The surface this binder covers belongs to a GIY-YIG domain-containing protein from Eggerthellaceae. It centers on a helix bearing charged, aromatic and nonpolar side chains and extends over neighboring parts of the fold.

Target sequence: MEQKSHYMYVLECADGSLYTGYAVDVQARLAAHNAGKGAKYTRARLPVSLLAYAEFASKHDAMHAEYVFKQLSRNEKDALLASASHSSFEEALKNILT

Starting minibinder, 73 residues: SDPDLEQLIDEFLFEVFVAIFGSKDGGKAKEEALARTRRYGEKLSPEHRAQLIRMAEEFIEDAVADLERRRAQ

Structure prediction before any mutation:
């Protein structure tokens, strides 16, 4: 039974670096980052923009995806992010999580 | 529910997840994660602490089970 949506998401910071996180509401989380209410990393590198997100059935699955994505090289991250849409990113990401 | 509290709990749970997945011993990692959760919960109201404990216990069990499954492959 689905209870809530669970997302991993990727932001681009003002310095071009990437930030990866978890949220149940990506739009609200993005707004919180840009309002200076996010992580120390992003607060030092505002504004941030949303590059991609992927939906999972559970908090665990989304956080596992967050963990795996954080372990990737920048080149590997860029390859996944080159997808044309969020759904293409989600599909590509889920293919590497097995 | 309080969105700021939920965000803090989620940030805490991710730290626990990372500790579990980086551990050499899933049973020890489970016990340490539960202890961390209890200490964190001491900072919360009784109602919020109960919510934290329920969420964290299920989350920790899932993370340890996932780690064990992957190491058996």
């Amino acid at each position: 039974m689905e209870q809530k949506s669970h997302y991993m998401y990727v932001l681009e910071c003002a310095d071009g670096s990437l930030y990866t996180g978890y949220a149940v509401d990506v739009q609200a989380r993005l707004a919180a980052h840009n309002a200076g209410k996010g992580a120390k990393y992003t607060r030092a590198r505002l504004p941030v923009s949303l590059l991609a997100y992927a939906e999972f059935a559970s908090k665990h699955d989304a956080m596992h995806a967050e963990y795996v994505f954080k372990q990737l090289s920048r080149n590997e991250k860029d390859a996944l992010l080159a997808s044309a849409s969020h759904s293409s990113f989600e599909e590509a990401l889920k293919n590497i999580l097995t | 529910s309080d969105p700021d509290l939920e965000q803090l709990i989620d940030e805490f749970l991710f730290e626990v997840f990372v500790a579990i997945f980086g551990s050499k011993d899933g049973g020890k990692a489970k016990e340490e994660a539960l202890a961390r959760t209890r200490r964190y919960g001491e900072k919360l109201s009784p109602e919020h602490r109960a919510q934290l404990i329920r969420m964290a216990e299920e989350f920790i069990e899932d993370a340890v089970a996932d780690l064990e499954r992957r190491r058996a492959q």

The binder's first helix lays F14, F17, V18 and F21 against the target helix spanning K59 to K70, and its third helix adds F59 and several polar contacts. Structures and outcomes alike come from a prediction model's assessment of the interface, with nothing measured in a lab. Each variant is compared with the reference, the best design so far, initially the starting sequence. Edits always name binder residues.

## Variant 1

Q: How does F14L+A63M fare?

A: The calculation strongly disfavors it. In the reference, binder F14 rests against target M63, E66, Y67 and K70, while binder A63 only grazes target H60. The variant has no reliable placement. Leucine may underfill the ring's site, or methionine may crowd the histidine, but the effects cannot be separated.

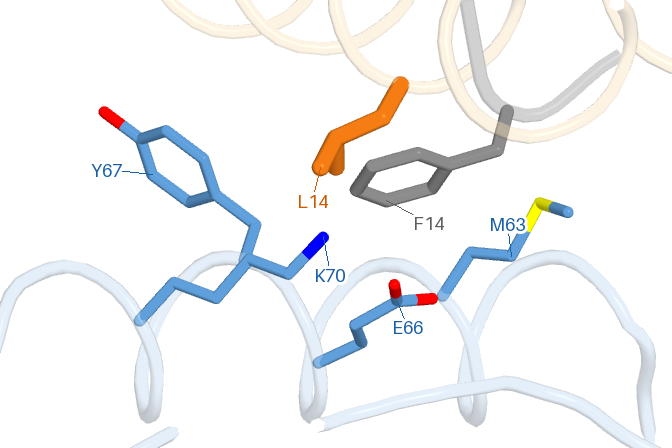
F14L beside target M63, E66, Y67 and K70, with the old side chain gray, the new one orange and target residues blue. These views use one predicted model apiece and draw its polar contacts as dashes; the discussion ignores those that don't recur across predictions.

## Variant 2

Q: What follows from D4M+M55E?

A: The pair is favored and enters the reference. In the first helix, M4 meets target K37, where aspartate had no steady partner. In the third, E55 turns a glancing contact with target K59 into a salt bridge. Binder Q7 also gains a hydrogen bond to target Y19 and packing against G38 and A39. Either edit could supply the benefit.

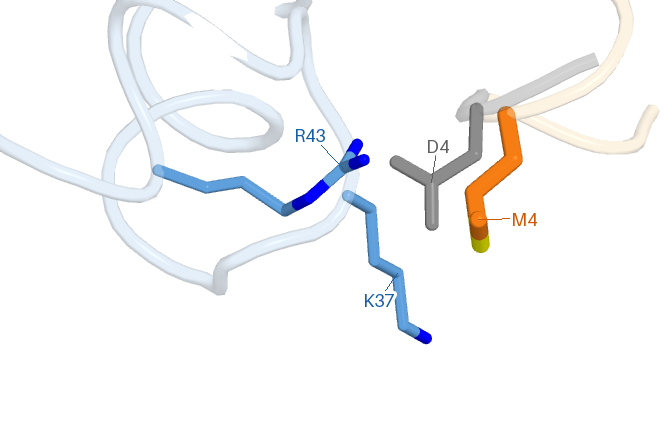
D4M near target K37 and R43, with the old binder overlaid on the new pose.

## Variant 3

Q: How does E6W+E11V compare?

A: It is disfavored. W6 lies against target R29, which glutamate only brushed, but V11 gives up light contact with target Y19 and A39. Binder Q7 loses its hydrogen bonds to target Y19 and R29, which may outweigh the added packing.

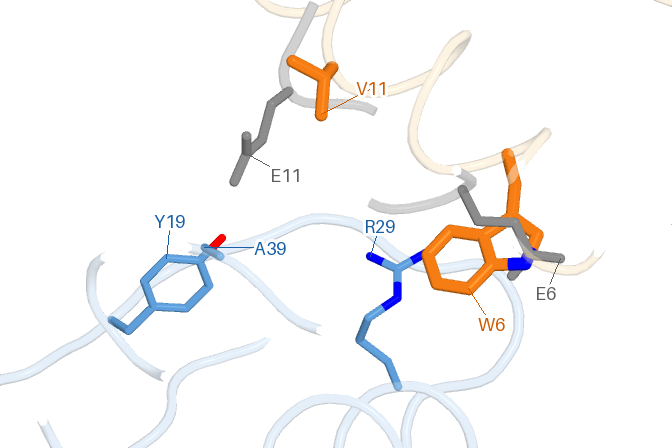
E6W+E11V with target Y19, R29 and A39.

## Variant 4

Q: What does E55W do?

A: The calculation disfavors it. The salt bridge to target K59 disappears, and tryptophan finds no lasting partner. Despite contacts gained elsewhere, a negative charge seems more useful beside this lysine than a large ring.

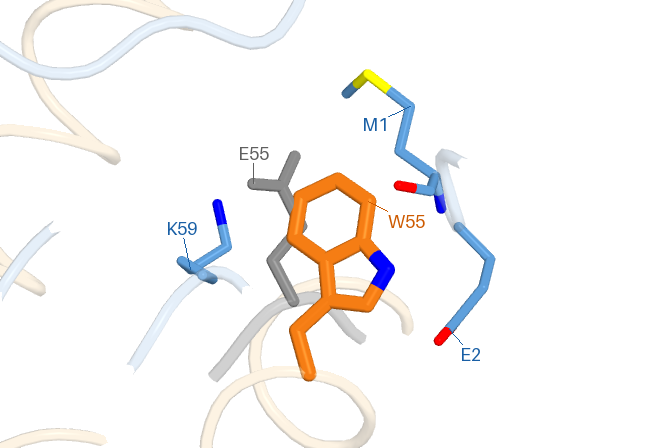
E55W with target M1, E2 and K59.

## Variant 5

Q: Where does E6W+D10F rank?

A: It is heavily disfavored. Binder D10 had packed against target Y22 and paired with R29 and K59, while binder E6 only skimmed R29. The variant cannot be placed with confidence. A bulky nonpolar ring between two positive charges is a plausible problem, though D10F is not tested alone.

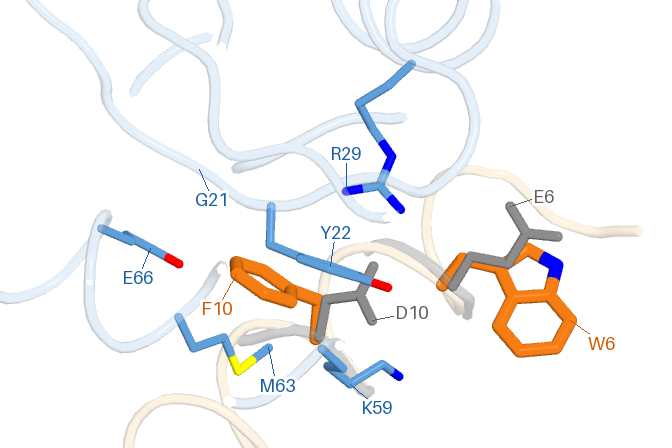
E6W+D10F overlaid on the earlier pose, with target G21, Y22, R29, K59, M63 and E66.

## Variant 6

Q: What happens with E11A?

A: This edit is disfavored. Glutamate only grazes target Y19 and A39, yet with alanine those contacts fade and binder Q7 loses its hydrogen bonds to target Y19 and R29. Variant 3 shows the same loss, suggesting that E11 helps position Q7, one helical turn away.

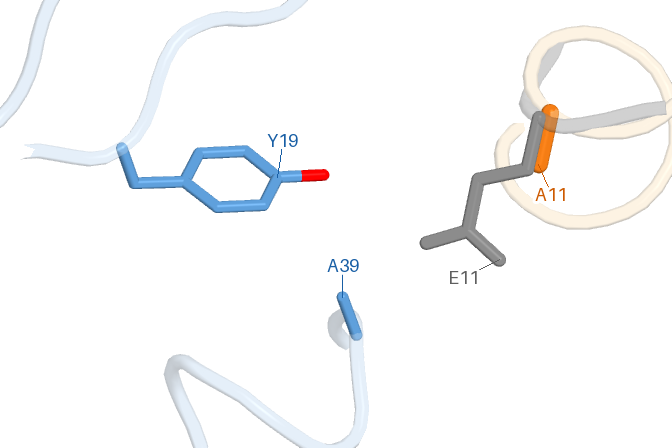
E11A beside target Y19 and A39.

## Variant 7

Q: How is F14R+D66Q judged?

A: It is strongly disfavored. R14 keeps contact with target M63 and forms a salt bridge with E66, but leaves Y67 and approaches the target's positive K70. Q66 replaces a like-charge encounter with target D61 by a hydrogen bond. The binder shifts, losing contacts at M4 and Q7, so the new polar pairings apparently cannot offset the disruption.

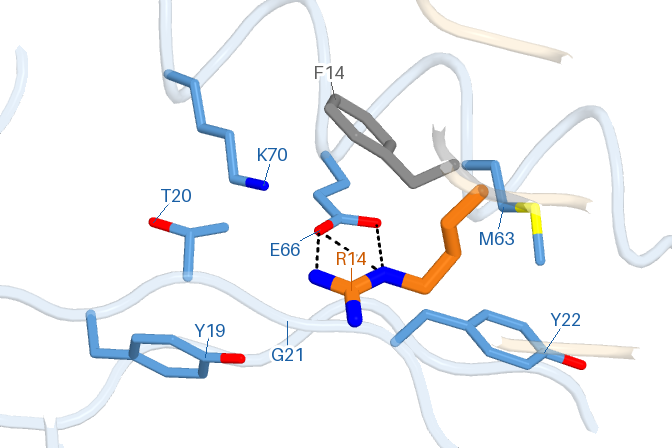
F14R among target Y19, T20, G21, Y22, M63, E66 and K70.

## Variant 8

Q: What is the effect of D10N+G22N?

A: The calculation favors it, and both edits carry forward. N10 stays against target Y22 but gives up salt bridges to R29 and K59, while N22 lightly reaches target Y67, unlike glycine. Target R29 now pairs with binder E6 and bonds to the backbone of binder P3. This rearrangement may compensate, but neither edit can be credited alone.

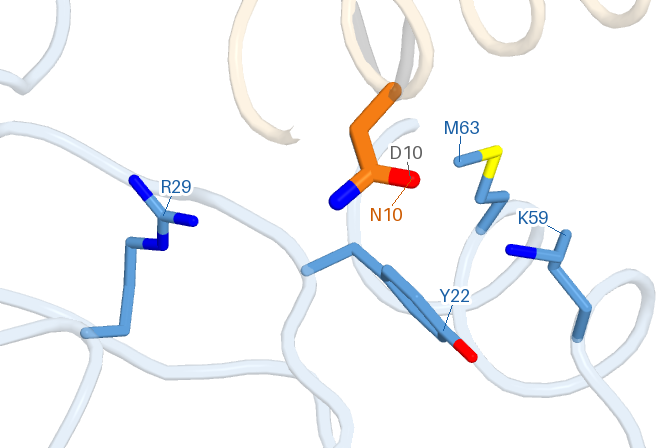
D10N with target Y22, R29, K59 and M63.

## Variant 9

Q: How does L13R+F59L fare?

A: The pair is sharply disfavored. Binder L13 and F59 both covered target K59 and M63, with F59 also reaching H60. No dependable pose remains. Arginine may repel the lysine, and leucine may leave the shared patch underfilled.

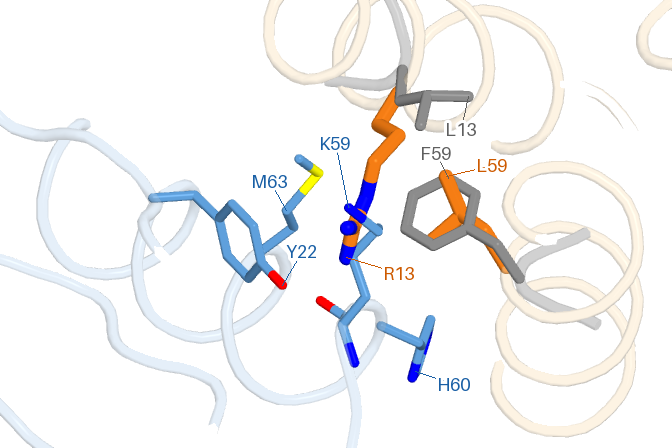
L13R+F59L overlaid on the earlier pose, with target Y22, K59, H60 and M63.

## Variant 10

Q: What does P3Y do?

A: It is neither favored nor disfavored, so proline stays. Tyrosine trades packing against target K37 for A32 and retains the backbone hydrogen bond to R29. The exchange appears roughly even.

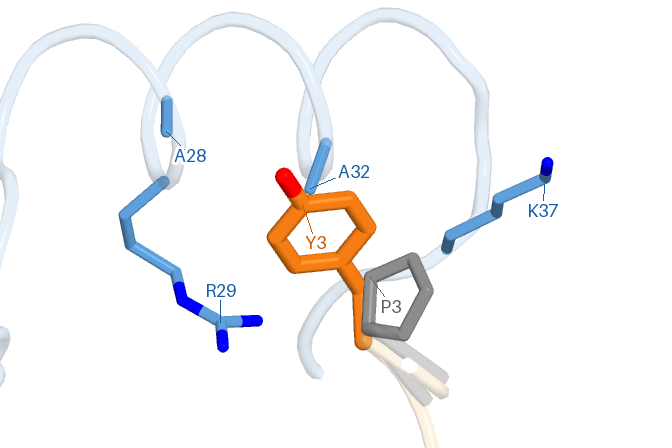
P3Y near target A28, R29, A32 and K37.

## Variant 11

Q: How does F59Y compare?

A: The calculation shows no real preference, and phenylalanine is kept. Tyrosine covers the same target K59, H60 and M63, although binder L13 loses touch with M63. The ring seems to do the work, with the added hydroxyl tolerated.

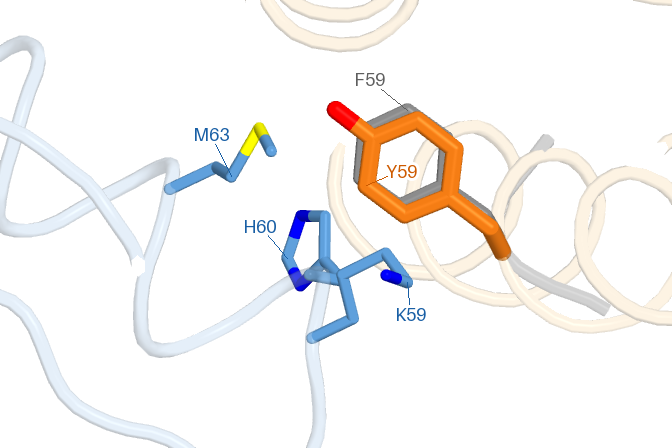
F59Y against target K59, H60 and M63.

## Variant 12

Q: What follows from R70K?

A: It is favored and joins the reference. Near the end of the third helix, arginine had no steady contact in the preceding reference, whereas lysine forms a salt bridge with target D61. Binder N22 also gains a hydrogen bond to target Y67, though some packing elsewhere is lost. With charge unchanged, side-chain geometry probably matters.

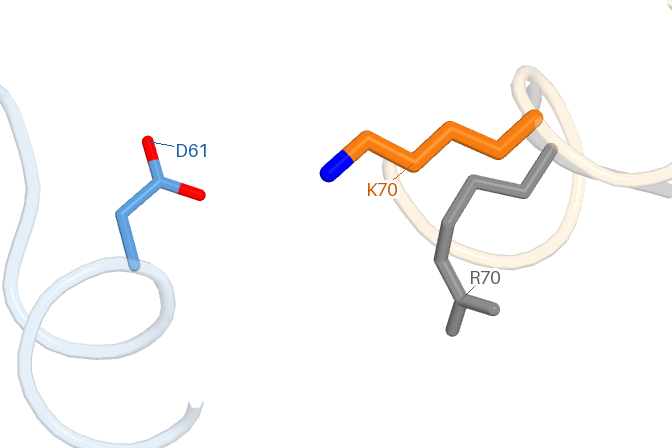
R70K beside target D61, with the old binder overlaid on the new pose.

## Variant 13

Q: Where does E11Y+V18K rank?

A: The calculation strongly disfavors it. Y11, like glutamate, only skims the target, and K18 keeps valine's contact with target Y67. These local contacts explain little. Farther away, binder P3 and M4 lose their hold on target K37, suggesting that the start of the helix is displaced.

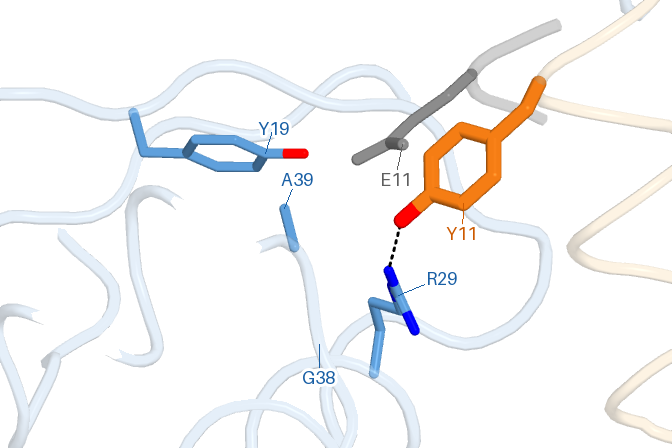
E11Y with target Y19, R29, G38 and A39.

## Variant 14

Q: What happens with M4E?

A: The result is about level, and methionine remains. Glutamate rests against target K37 as methionine does, so this contact does not seem to require a nonpolar residue.

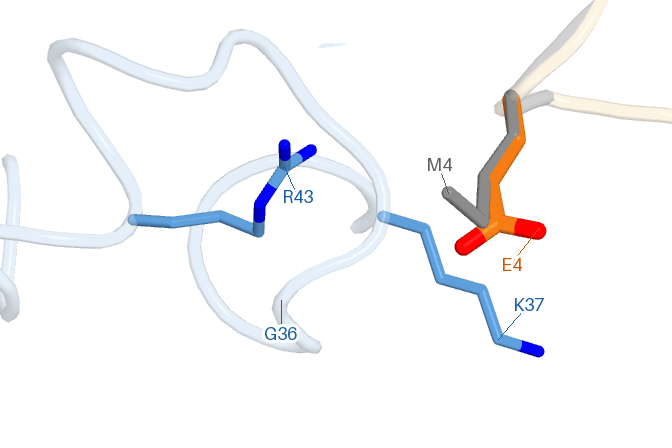
M4E near target G36, K37 and R43.

## Variant 15

Q: How is Q7D+F17M judged?

A: It is disfavored by a wide margin. Q7 had hydrogen bonds to target Y19 and R29 and lay against G38 and A39, whereas D7 offers only a salt bridge to R29. M17 retains the ring's contacts with target H60, M63 and H64 and adds Y67. Binder P3 and M4 also lose contacts. Either edit may contribute.

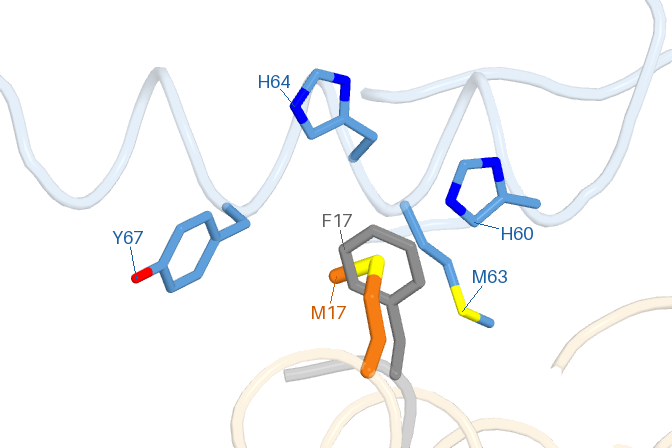
F17M against target H60, M63, H64 and Y67.

## Variant 16

Q: What is the effect of N10W+F14L?

A: The pair is heavily disfavored. Binder N10 had touched target Y22 and hydrogen-bonded to K59, next to the broad contact made by binder F14. The variant's placement is uncertain. Tryptophan may be too bulky and leucine too small, but neither is isolated.

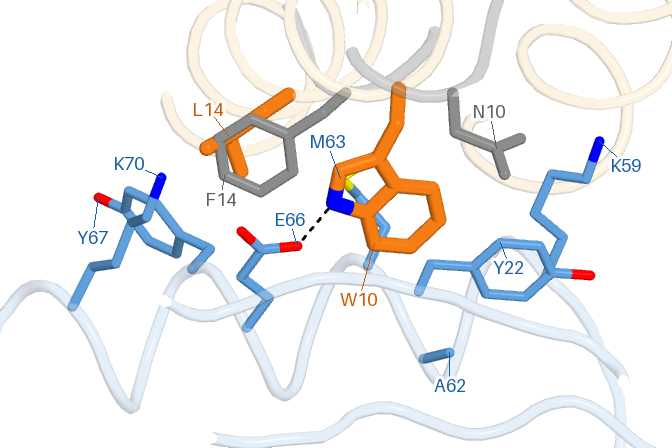
N10W+F14L with target Y22, K59, A62, M63, E66, Y67 and K70.

## Variant 17

Q: What does Q7D do alone?

A: The calculation disfavors it. Aspartate packs and pairs with target R29 but abandons Y19, G38 and A39, and binder P3 and M4 again lose contacts. Glutamine's longer reach and ability to donate hydrogen bonds probably suit this site. The larger drop in variant 15 suggests that F17M adds a cost there.

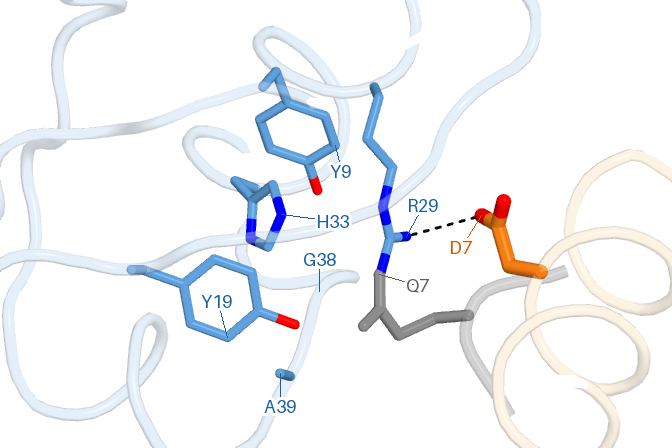
Q7D among target Y9, Y19, R29, H33, G38 and A39.

## Variant 18

Q: How does F59Q+D66H fare?

A: It is strongly disfavored. Q59 hydrogen-bonds to the target backbone at K59 and H60 but loses the ring's packing against H60 and M63. H66 only brushes target H60, where aspartate had packed, and binder K70 loses its salt bridge to target D61. The new bonds seem a poor exchange for these combined losses.

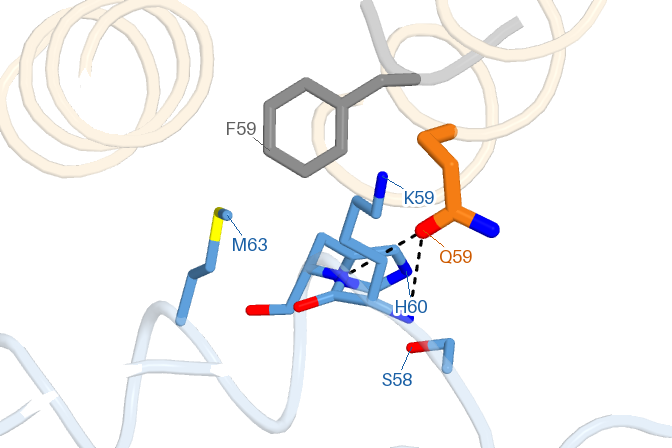
F59Q with target S58, K59, H60 and M63.

## The resulting design

The best design is variant 12, carrying D4M+D10N+G22N+M55E+R70K. The calculation strongly favors it over the start and predicts its interface with confidence.

Final sequence: SDPMLEQLINEFLFEVFVAIFNSKDGGKAKEEALARTRRYGEKLSPEHRAQLIREAEEFIEDAVADLERKRAQ

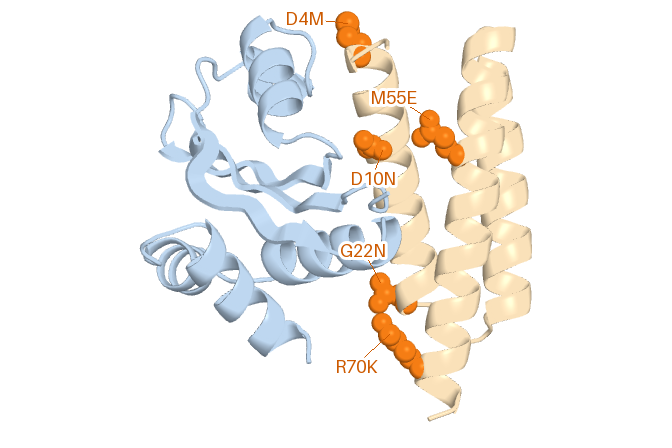
The final complex, with the target pale blue, the binder pale orange and side chains that differ from the start as orange spheres.

## What this target wants

The predictions favor an aromatic core of binder F14, F17 and F59 around target M63, with tyrosine tolerated at binder position 59. Variants that remove these rings fare much worse, although each carries a second edit.

Around that core, they favor well-placed polar side chains on the binder: Q7 reaching target Y19 and R29, apparently supported by binder E11; compact N10 against target Y22; E55 opposite target K59; and K70 opposite target D61. Binder positions 3 and 4 tolerate some variation.

They argue against shortening Q7 to aspartate, replacing E11 because it looks idle, or putting tryptophan at 55. Paired edits also caution against large rings at binder position 10 and positive charges at 13, 14 or 18.